# Fitting a minibinder to a bacterial methyltransferase

A binder for this site on a bacterial type 11 methyltransferase must cover oily and aromatic side chains while accommodating the charged ones among them. Burying nonpolar surface generally helps, but shutting a charge away from water without a partner is costly.

Target sequence: MNAEHLALCSSAEWAETVRRWIIPWVLDGVDLGDDVLEVGPGPGLTTDVLRTLTGRLTAVEVDRDLADALAGRLAGSNVEVVSADATATGLPAGRFSAAVCLTMLHHVPTAERQDALFAEVRRVLRPGGLFVGEDSLDSPDFRTLHHDDVCVPIAPAELAGRLAAVGFADVEVEVNEFAVRFRARRSAGGEPRQD

The starting binder has 89 residues: NRREKRIKEKIKELKEEIELLQRFMNNYDPNSPAVRYILKIMLSMVMMGLRELMKEPKDDDEGSEELKEIQEELAELEKKLEKSKKKKK

Computed backbone of the complex, before any changes:
Amino acid sequence: MNAEHLALCSSAEWAETVRRWIIPWVLDGVDLGDDVLEVGPGPGLTTDVLRTLTGRLTAVEVDRDLADALAGRLAGSNVEVVSADATATGLPAGRFSAAVCLTMLHHVPTAERQDALFAEVRRVLRPGGLFVGEDSLDSPDFRTLHHDDVCVPIAPAELAGRLAAVGFADVEVEVNEFAVRFRARRSAGGEPRQD
Amino acid sequence: NRREKRIKEKIKELKEEIELLQRFMNNYDPNSPAVRYILKIMLSMVMMGLRELMKEPKDDDEGSEELKEIQEELAELEKKLEKSKKKKK
């Protein structure tokens, strides 16, 4: 992420849009519980909202400079920042009541790596734990912005099957004109599926 | 009534988001692809809120008039964003 993009994603105007519109749409009617994982907070505008919705928040960020900046800014708060790859976090299995993944999946280099991220989220969630997220829809304008950068958009029609394949249940997918929202529960662990 | 009060509060929220859009356009170069991407997202959220609100029954002319003003303002912002499509080399 270049310095201009980072400054834009850190702006006060964008922070208000995240607080007033994006997160309320994604989390409408959702209870995150007491111990929440955030995947890919970037500059932490989403983190600033999510930390007010739970007693404990862990944020996993692969970019060490972003992770260090966020940890410094939130020192002494209910937020722990972990510099790690979201596909292999090193966090304990079965820990979190919910996981939140906002506006970052298209930055993951391949669909296979996106599925690995889903699997790692499932591993660290409690049985019955909630996975909720959002990402921008594919469009010419969206693609134009990501020239010379990783851009692997989520196909909403495929998303429920992808989440079910890694062991999520009760999958809900909703689209609007510009974004996809999803919600899913970690299925009861170890139960075999029968066809 | 409580429905009318709720509708007016939502109209206020839409107007506030339009003001945020305008501040963002004033503070950042609208010809930047990164700025345009973020503006498109912000605009899409306001447009979605407006469409949902327009589906609600309105009991008075004041609410309908305010929604028309929001529609006109969004159309102006859309025009400004389209005029700034050119990439700066």
């Amino acid at each position: 992420m270049n310095a201009e993009h980072l400054a834009l994603c850190s702006s006060a105007e964008w922070a208000e849009t995240v607080r007033r519109w994006i997160i309320p749409w994604v989390l409408d009617g959702v209870d995150l519980g007491d111990d929440v994982l955030e995947v890919g907070p970037g500059p932490g505008l989403t983190t600033d909202v999510l930390r007010t919705l739970t007693g404990r928040l862990t944020a996993v960020e692969v970019d060490r400079d972003l992770a260090d900046a966020l940890a410094g800014r939130l020192a002494g708060s209910n937020v722990e920042v972990v510099s790690a790859d979201a596909t292999a976090t090193g966090l304990p299995a079965g820990r979190f009541s919910a996981a939140v993944c906002l506006t970052m999946l298209h930055h993951v280099p391949t669909a296979e790596r996106q599925d690995a991220l889903f699997a790692e989220v499932r591993r660290v969630l409690r049985p019955g734990g909630l996975f909720v997220g959002e990402d921008s829809l594919d469009s010419p304008d969206f693609r134009t912005l990501h020239h010379d950068d990783v851009c692997v958009p989520i196909a909403p029609a495929e998303l429920a099957g992808r989440l079910a394949a890694v062991g999520f249940a009760d999958v809900e997918v909703e689209v609007n004109e510009f974004a996809v929202r999803f919600r899913a529960r970690r299925s009861a662990g170890g139960e075999p599926r029968q066809d | 009534n409580r429905r009318e009060k709720r509708i007016k509060e939502k109209i206020k929220e839409l107007k506030e988001e339009i003001e945020l859009l305008q501040r963002f356009m004033n503070n950042y170069d609208p010809n930047s692809p990164a700025v345009r991407y973020i503006l498109k997202i912000m605009l899409s959220m306001v447009m979605m809120g407006l469409r949902e609100l327009m589906k609600e029954p309105k009991d008075d002319d004041e609410g309908s008039e305010e929604l028309k003003e929001i529609q006109e303002e969004l159309a102006e912002l859309e025009k400004k964003l389209e005029k700034s499509k050119k990439k700066k080399k």

All structures and outcomes here are computed predictions, unverified by measurement. Each mutant is made from, and compared with, the best design so far.

## The second helix and the binder's tail

How does predicted binding shift, if at all, with Pro33→Gln and Ile41→Val in the binder?

Prediction: It barely shifts. Gln33 rests against target Thr144, whereas proline only grazed Leu145. Val41 keeps isoleucine's contact with target Trp14 and adds Phe178, which binder Ser44 releases. These exchanges may cancel, and neither replacement is kept.

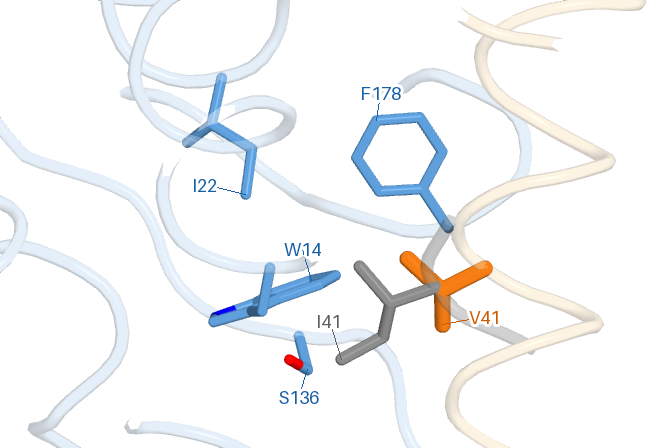
Ile41→Val near target Trp14 and Phe178, with the old side chain gray, the new one orange and target residues blue. Only one of the repeated predictions is pictured each time, with dashes for its possible hydrogen bonds; the discussion ignores those that don't recur across predictions.

Is Lys87→Ile expected to enhance or reduce affinity?

Prediction: Neither. Position 87 lies in the binder's third helix, where neither side chain makes lasting contact with the target. The starting design stays.

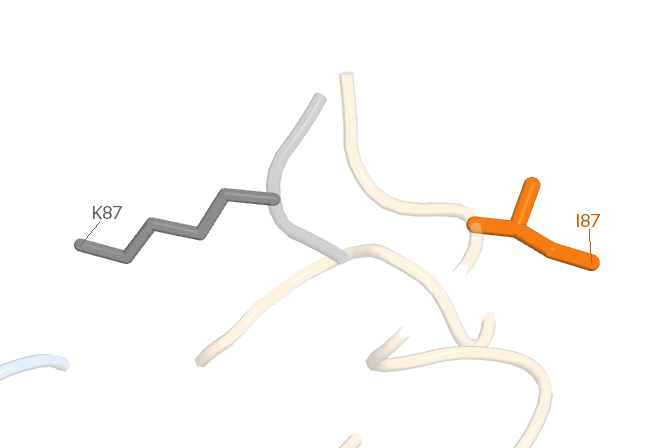
Lys87→Ile, with the old binder overlaid on the new pose and no target residue close enough to draw.

Does Lys87→Glu improve predicted affinity?

Prediction: No, it holds steady. The charge reverses, but glutamate finds no target partner either, and it is not retained.

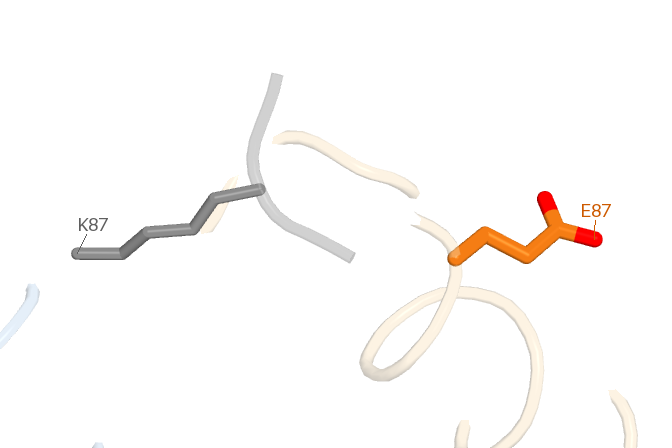
Lys87→Glu, with the old binder overlaid on the new pose and no target residue nearby.

Could Ala34→Ser cost the binder some of its modelled grip?

Prediction: No, the grip stays much as before. Alanine, early in the second helix, brushes target Leu8 and Leu145, while serine hydrogen-bonds to target Glu4. An exposed hydrogen bond competes with water, which may explain the lack of gain. Ala34 remains.

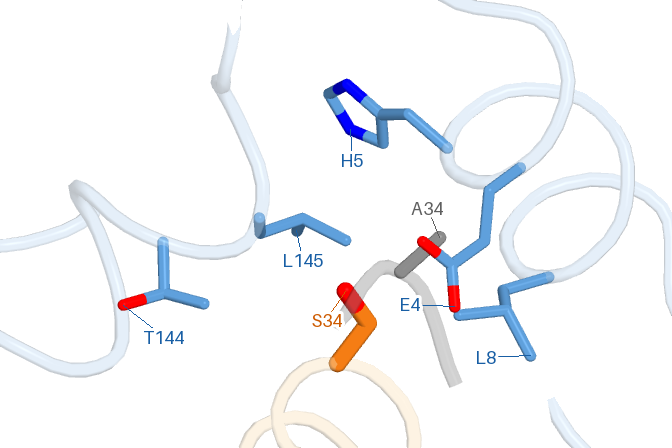
Ala34→Ser beside target Glu4, Leu8 and Leu145.

## Around target Arg20 and Leu8

True or false: Glu16→Leu with Lys87→Met weakens predicted binding.

Prediction: False; it hardly changes. Binder Glu16, in the first helix, forms a salt bridge with target Arg20, which leucine only skims. Met87, like lysine, stays clear of the target. Neither replacement is carried forward.

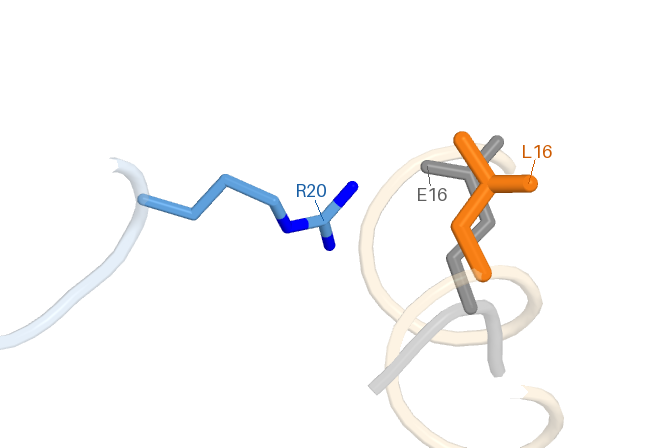
Glu16→Leu next to target Arg20.

Is Glu16→Leu alone an upgrade?

Prediction: No, more of a sidegrade. Leucine gives up the salt bridge and lies against target Arg20. Since binding is also predicted to hold when leucine only skims that residue, the bridge is probably dispensable. The starting design stays.

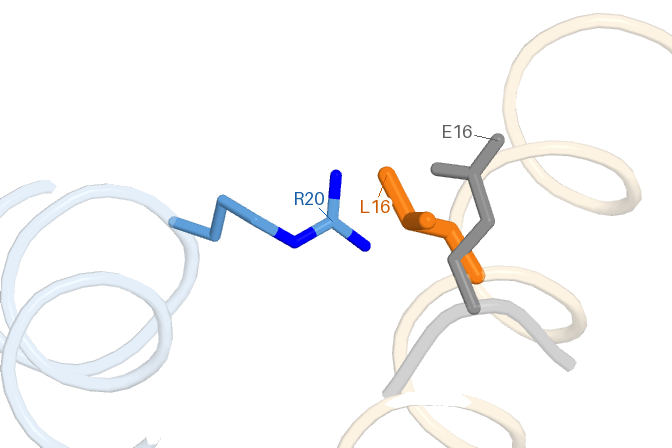
The single replacement Glu16→Leu beside target Arg20.

Which way does modelled binding move with Glu13→Asp and Ile38→Phe?

Prediction: Upward. Binder Glu13 only brushed target Arg20 and Trp21, whereas the shorter aspartate forms a salt bridge with Arg20. In the second helix, Phe38 keeps isoleucine's contacts with target Leu8 and Trp14 and also reaches His5, Cys9 and Leu145. Its flat ring plausibly fills this largely nonpolar pocket better, though either replacement could be responsible. This mutant becomes the best design so far.

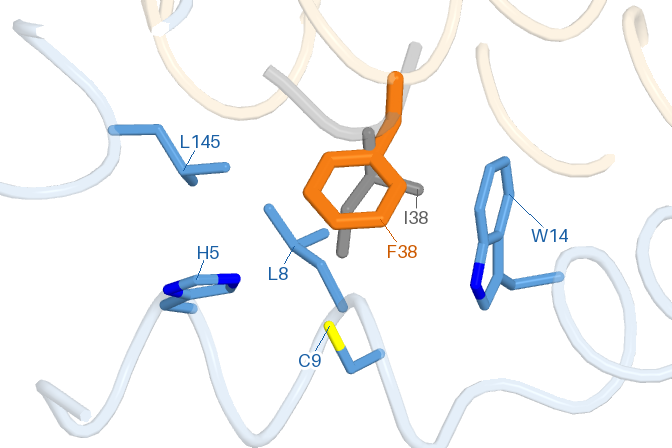
Ile38→Phe among target His5, Leu8, Cys9, Trp14 and Leu145.

Should Phe38→Trp be expected to enhance or reduce affinity?

Prediction: Reduce it. Tryptophan still meets target Leu8, Cys9 and Trp14 but loses His5 and Leu145, and binder Tyr28 leaves target Ser11. The larger ring system seems to fit the pocket less well, so Phe38 stays.

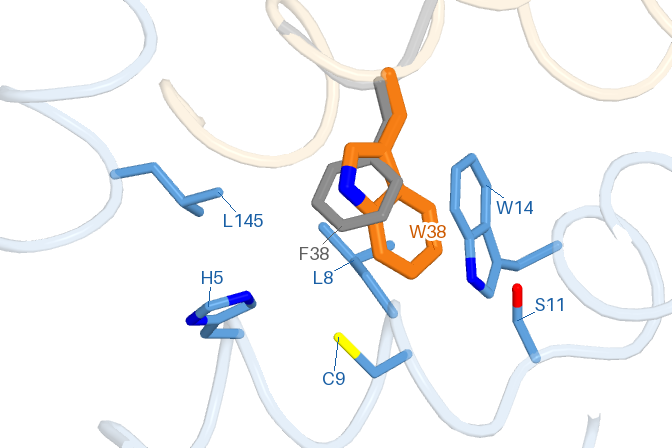
Phe38→Trp among target His5, Leu8, Cys9, Trp14 and Leu145.

Do Arg23→Asn and Met48→Leu improve computed affinity?

Prediction: No, it is steady. Asn23, in the first helix, still touches target Glu13 but cannot keep arginine's salt bridge. Leu48, in the second, loses methionine's contact with target Asn176. Binder Glu17 trades a hydrogen bond to target Thr17 for a salt bridge with Arg20, perhaps compensating. Neither replacement is kept.

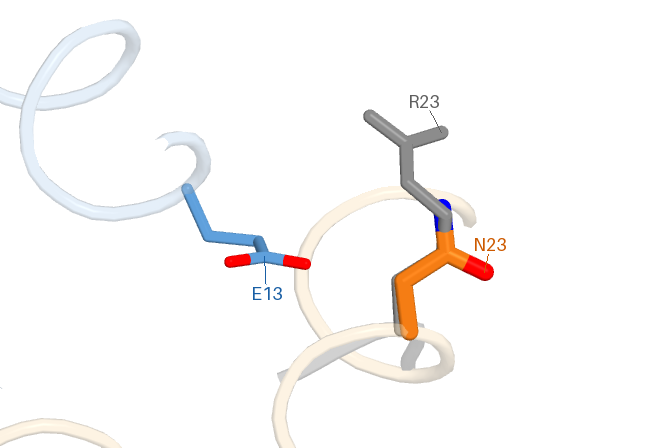
Arg23→Asn beside target Glu13.

Could Phe38→Trp with Gly49→Leu loosen the modelled grip?

Prediction: Yes, it loosens greatly. Trp38 loses target His5 and Cys9. Leu49, in the second helix, presses on target Trp21, which glycine only grazed, and binder Leu14 loses that ring. The decline exceeds that with Trp38 alone, suggesting that leucine crowds an occupied surface. Both replacements are dropped.

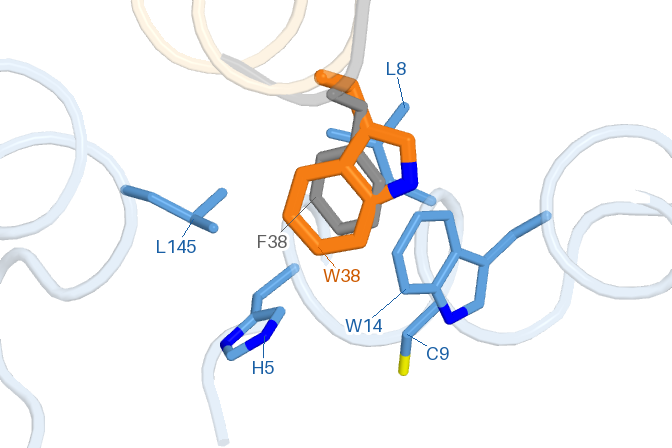
Phe38→Trp, from the mutant also carrying Gly49→Leu, near target His5, Leu8, Cys9, Trp14 and Leu145.

True or false: Asp13→Lys with Phe38→Trp makes a weaker predicted binder.

Prediction: True, it becomes weaker. Lys13 loses the salt bridge and brings a like charge near target Arg20. Of phenylalanine's partners, Trp38 keeps only target Leu8, and it now touches target Glu13. Tryptophan alone is already unfavorable, so lysine's share is unclear. Neither is retained.

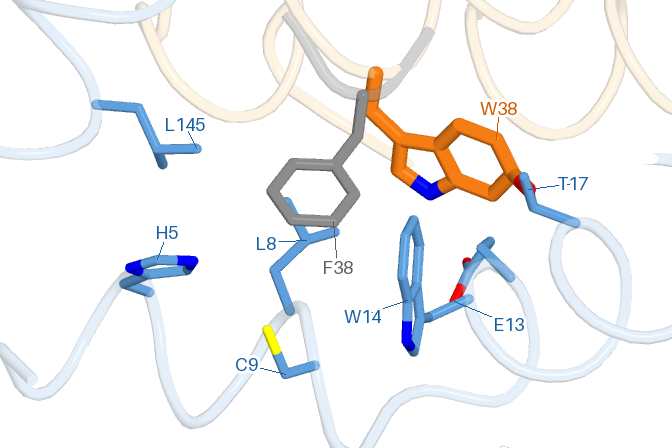
Phe38→Trp, from the mutant also carrying Asp13→Lys, near target Leu8, Glu13 and Trp14.

## The target helix from Glu13 to Trp21

Is Glu16→Asp with Leu20→Thr an upgrade?

Prediction: Yes, a large one. Thr20, in the binder's first helix, keeps leucine's contacts with target Glu13 and Glu16 and adds hydrogen bonds to target Glu16 and Arg20. A small hydroxyl-bearing side chain plausibly suits these charged neighbors better than an oily one. Binder Asp16 and Asp13 still touch Arg20, but the salt bridges from those positions disappear while binder Glu17 forms one. The replacements cannot be credited separately, and both enter the best design so far.

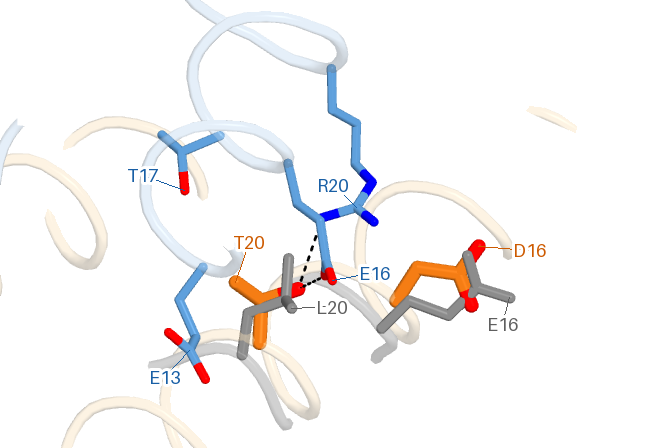
Leu20→Thr and Glu16→Asp facing target Glu13, Glu16, Thr17 and Arg20.

How does Lys10→Phe shift predicted binding, if at all?

Prediction: It scarcely shifts. Lysine, in the first helix, has no lasting target partner, whereas phenylalanine settles against target Trp21. Binder Met45 loses target Ile22, possibly offsetting the new aromatic contact. Lys10 stays.

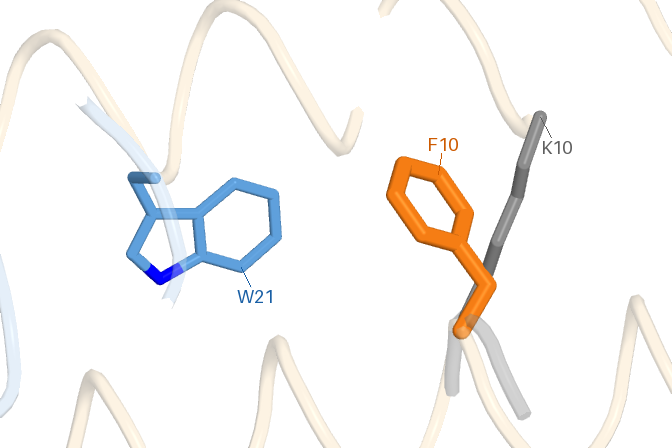
Lys10→Phe beside target Trp21.

Are Leu14→Lys and Phe24→Tyr expected to enhance or reduce affinity?

Prediction: Reduce it, sharply. Both sit in the first helix. Lys14 barely reaches target Trp21, which leucine covered, while Tyr24 keeps phenylalanine's contacts with target Leu8 and Glu13. Binder Asp13 also loses target Arg20 and Trp21, and binder Glu17 its hydrogen bond to target Thr17. Losing leucine's nonpolar cover is the likelier cause, although tyrosine's added hydroxyl could contribute. Both replacements are dropped.

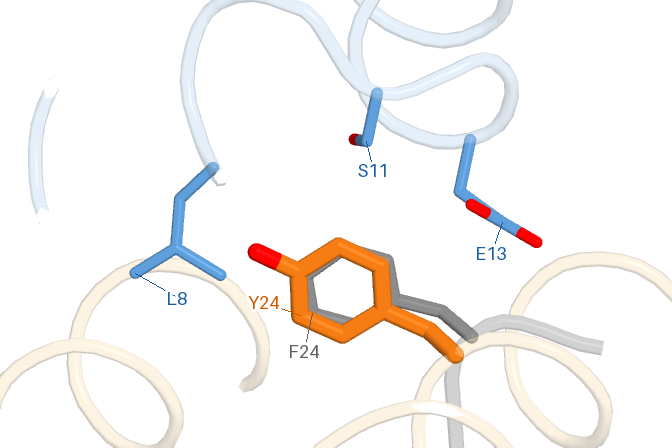
Phe24→Tyr near target Leu8, Ser11 and Glu13.

Does Met45→Ile improve the binder's predicted affinity?

Prediction: Yes, it improves. Isoleucine, in the second helix, keeps target Trp21 and exchanges Ile22 for Phe178. Binder Met48 gains target Glu177 and Phe178, while binder Ser44 releases Phe178. A branched, less flexible side chain may sit more snugly between the aromatic rings. This replacement is kept.

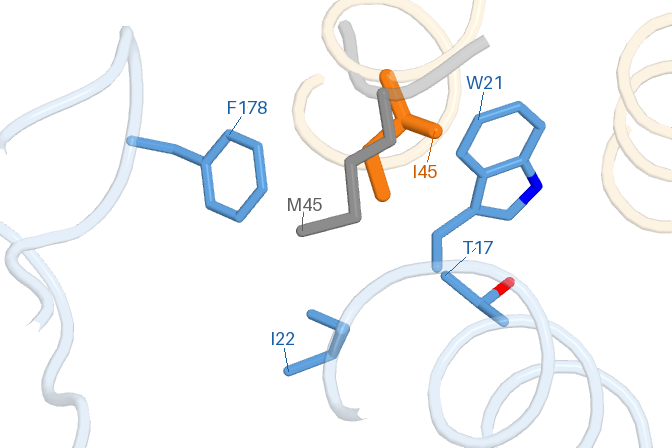
Met45→Ile among target Thr17, Trp21, Ile22 and Phe178.

## What this target wants

The best design overall carries Glu13→Asp, Glu16→Asp, Leu20→Thr, Ile38→Phe and Met45→Ile. It is predicted to bind far better than the starting design, with a confidently modelled interface.

Final sequence: NRREKRIKEKIKDLKDEIETLQRFMNNYDPNSPAVRYFLKIMLSIVMMGLRELMKEPKDDDEGSEELKEIQEELAELEKKLEKSKKKKK

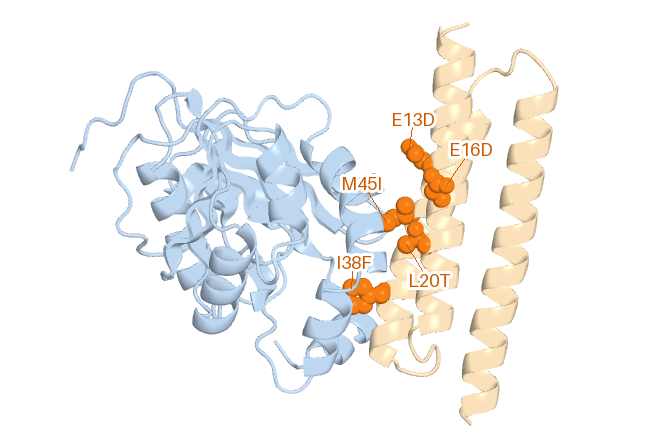
The final complex, with the target pale blue, the binder pale orange and side chains that differ from the start shown as orange spheres.

The predictions favor a closely fitted nonpolar core. Binder position 38 suits phenylalanine in the pocket around target Leu8 and Trp14, and position 45 suits isoleucine between target Trp21 and Phe178. Binder Leu14 covers Trp21, while Phe24, Ile41 and Met42 extend the packing over target Leu8 and Trp14.

Along the charged edge, the favored designs are polar. Binder Thr20, introduced with Asp16, hydrogen-bonds to target Glu16 and Arg20, and binder Glu17 engages target Thr17, Arg20 and Trp21. No salt bridge from binder position 13 or 16 appears essential.

The predictions argue against tryptophan at binder position 38 and, less certainly, against bulk at 49 or lysine at 14. They show little to gain from the replacements tried at 10, 34 and 87.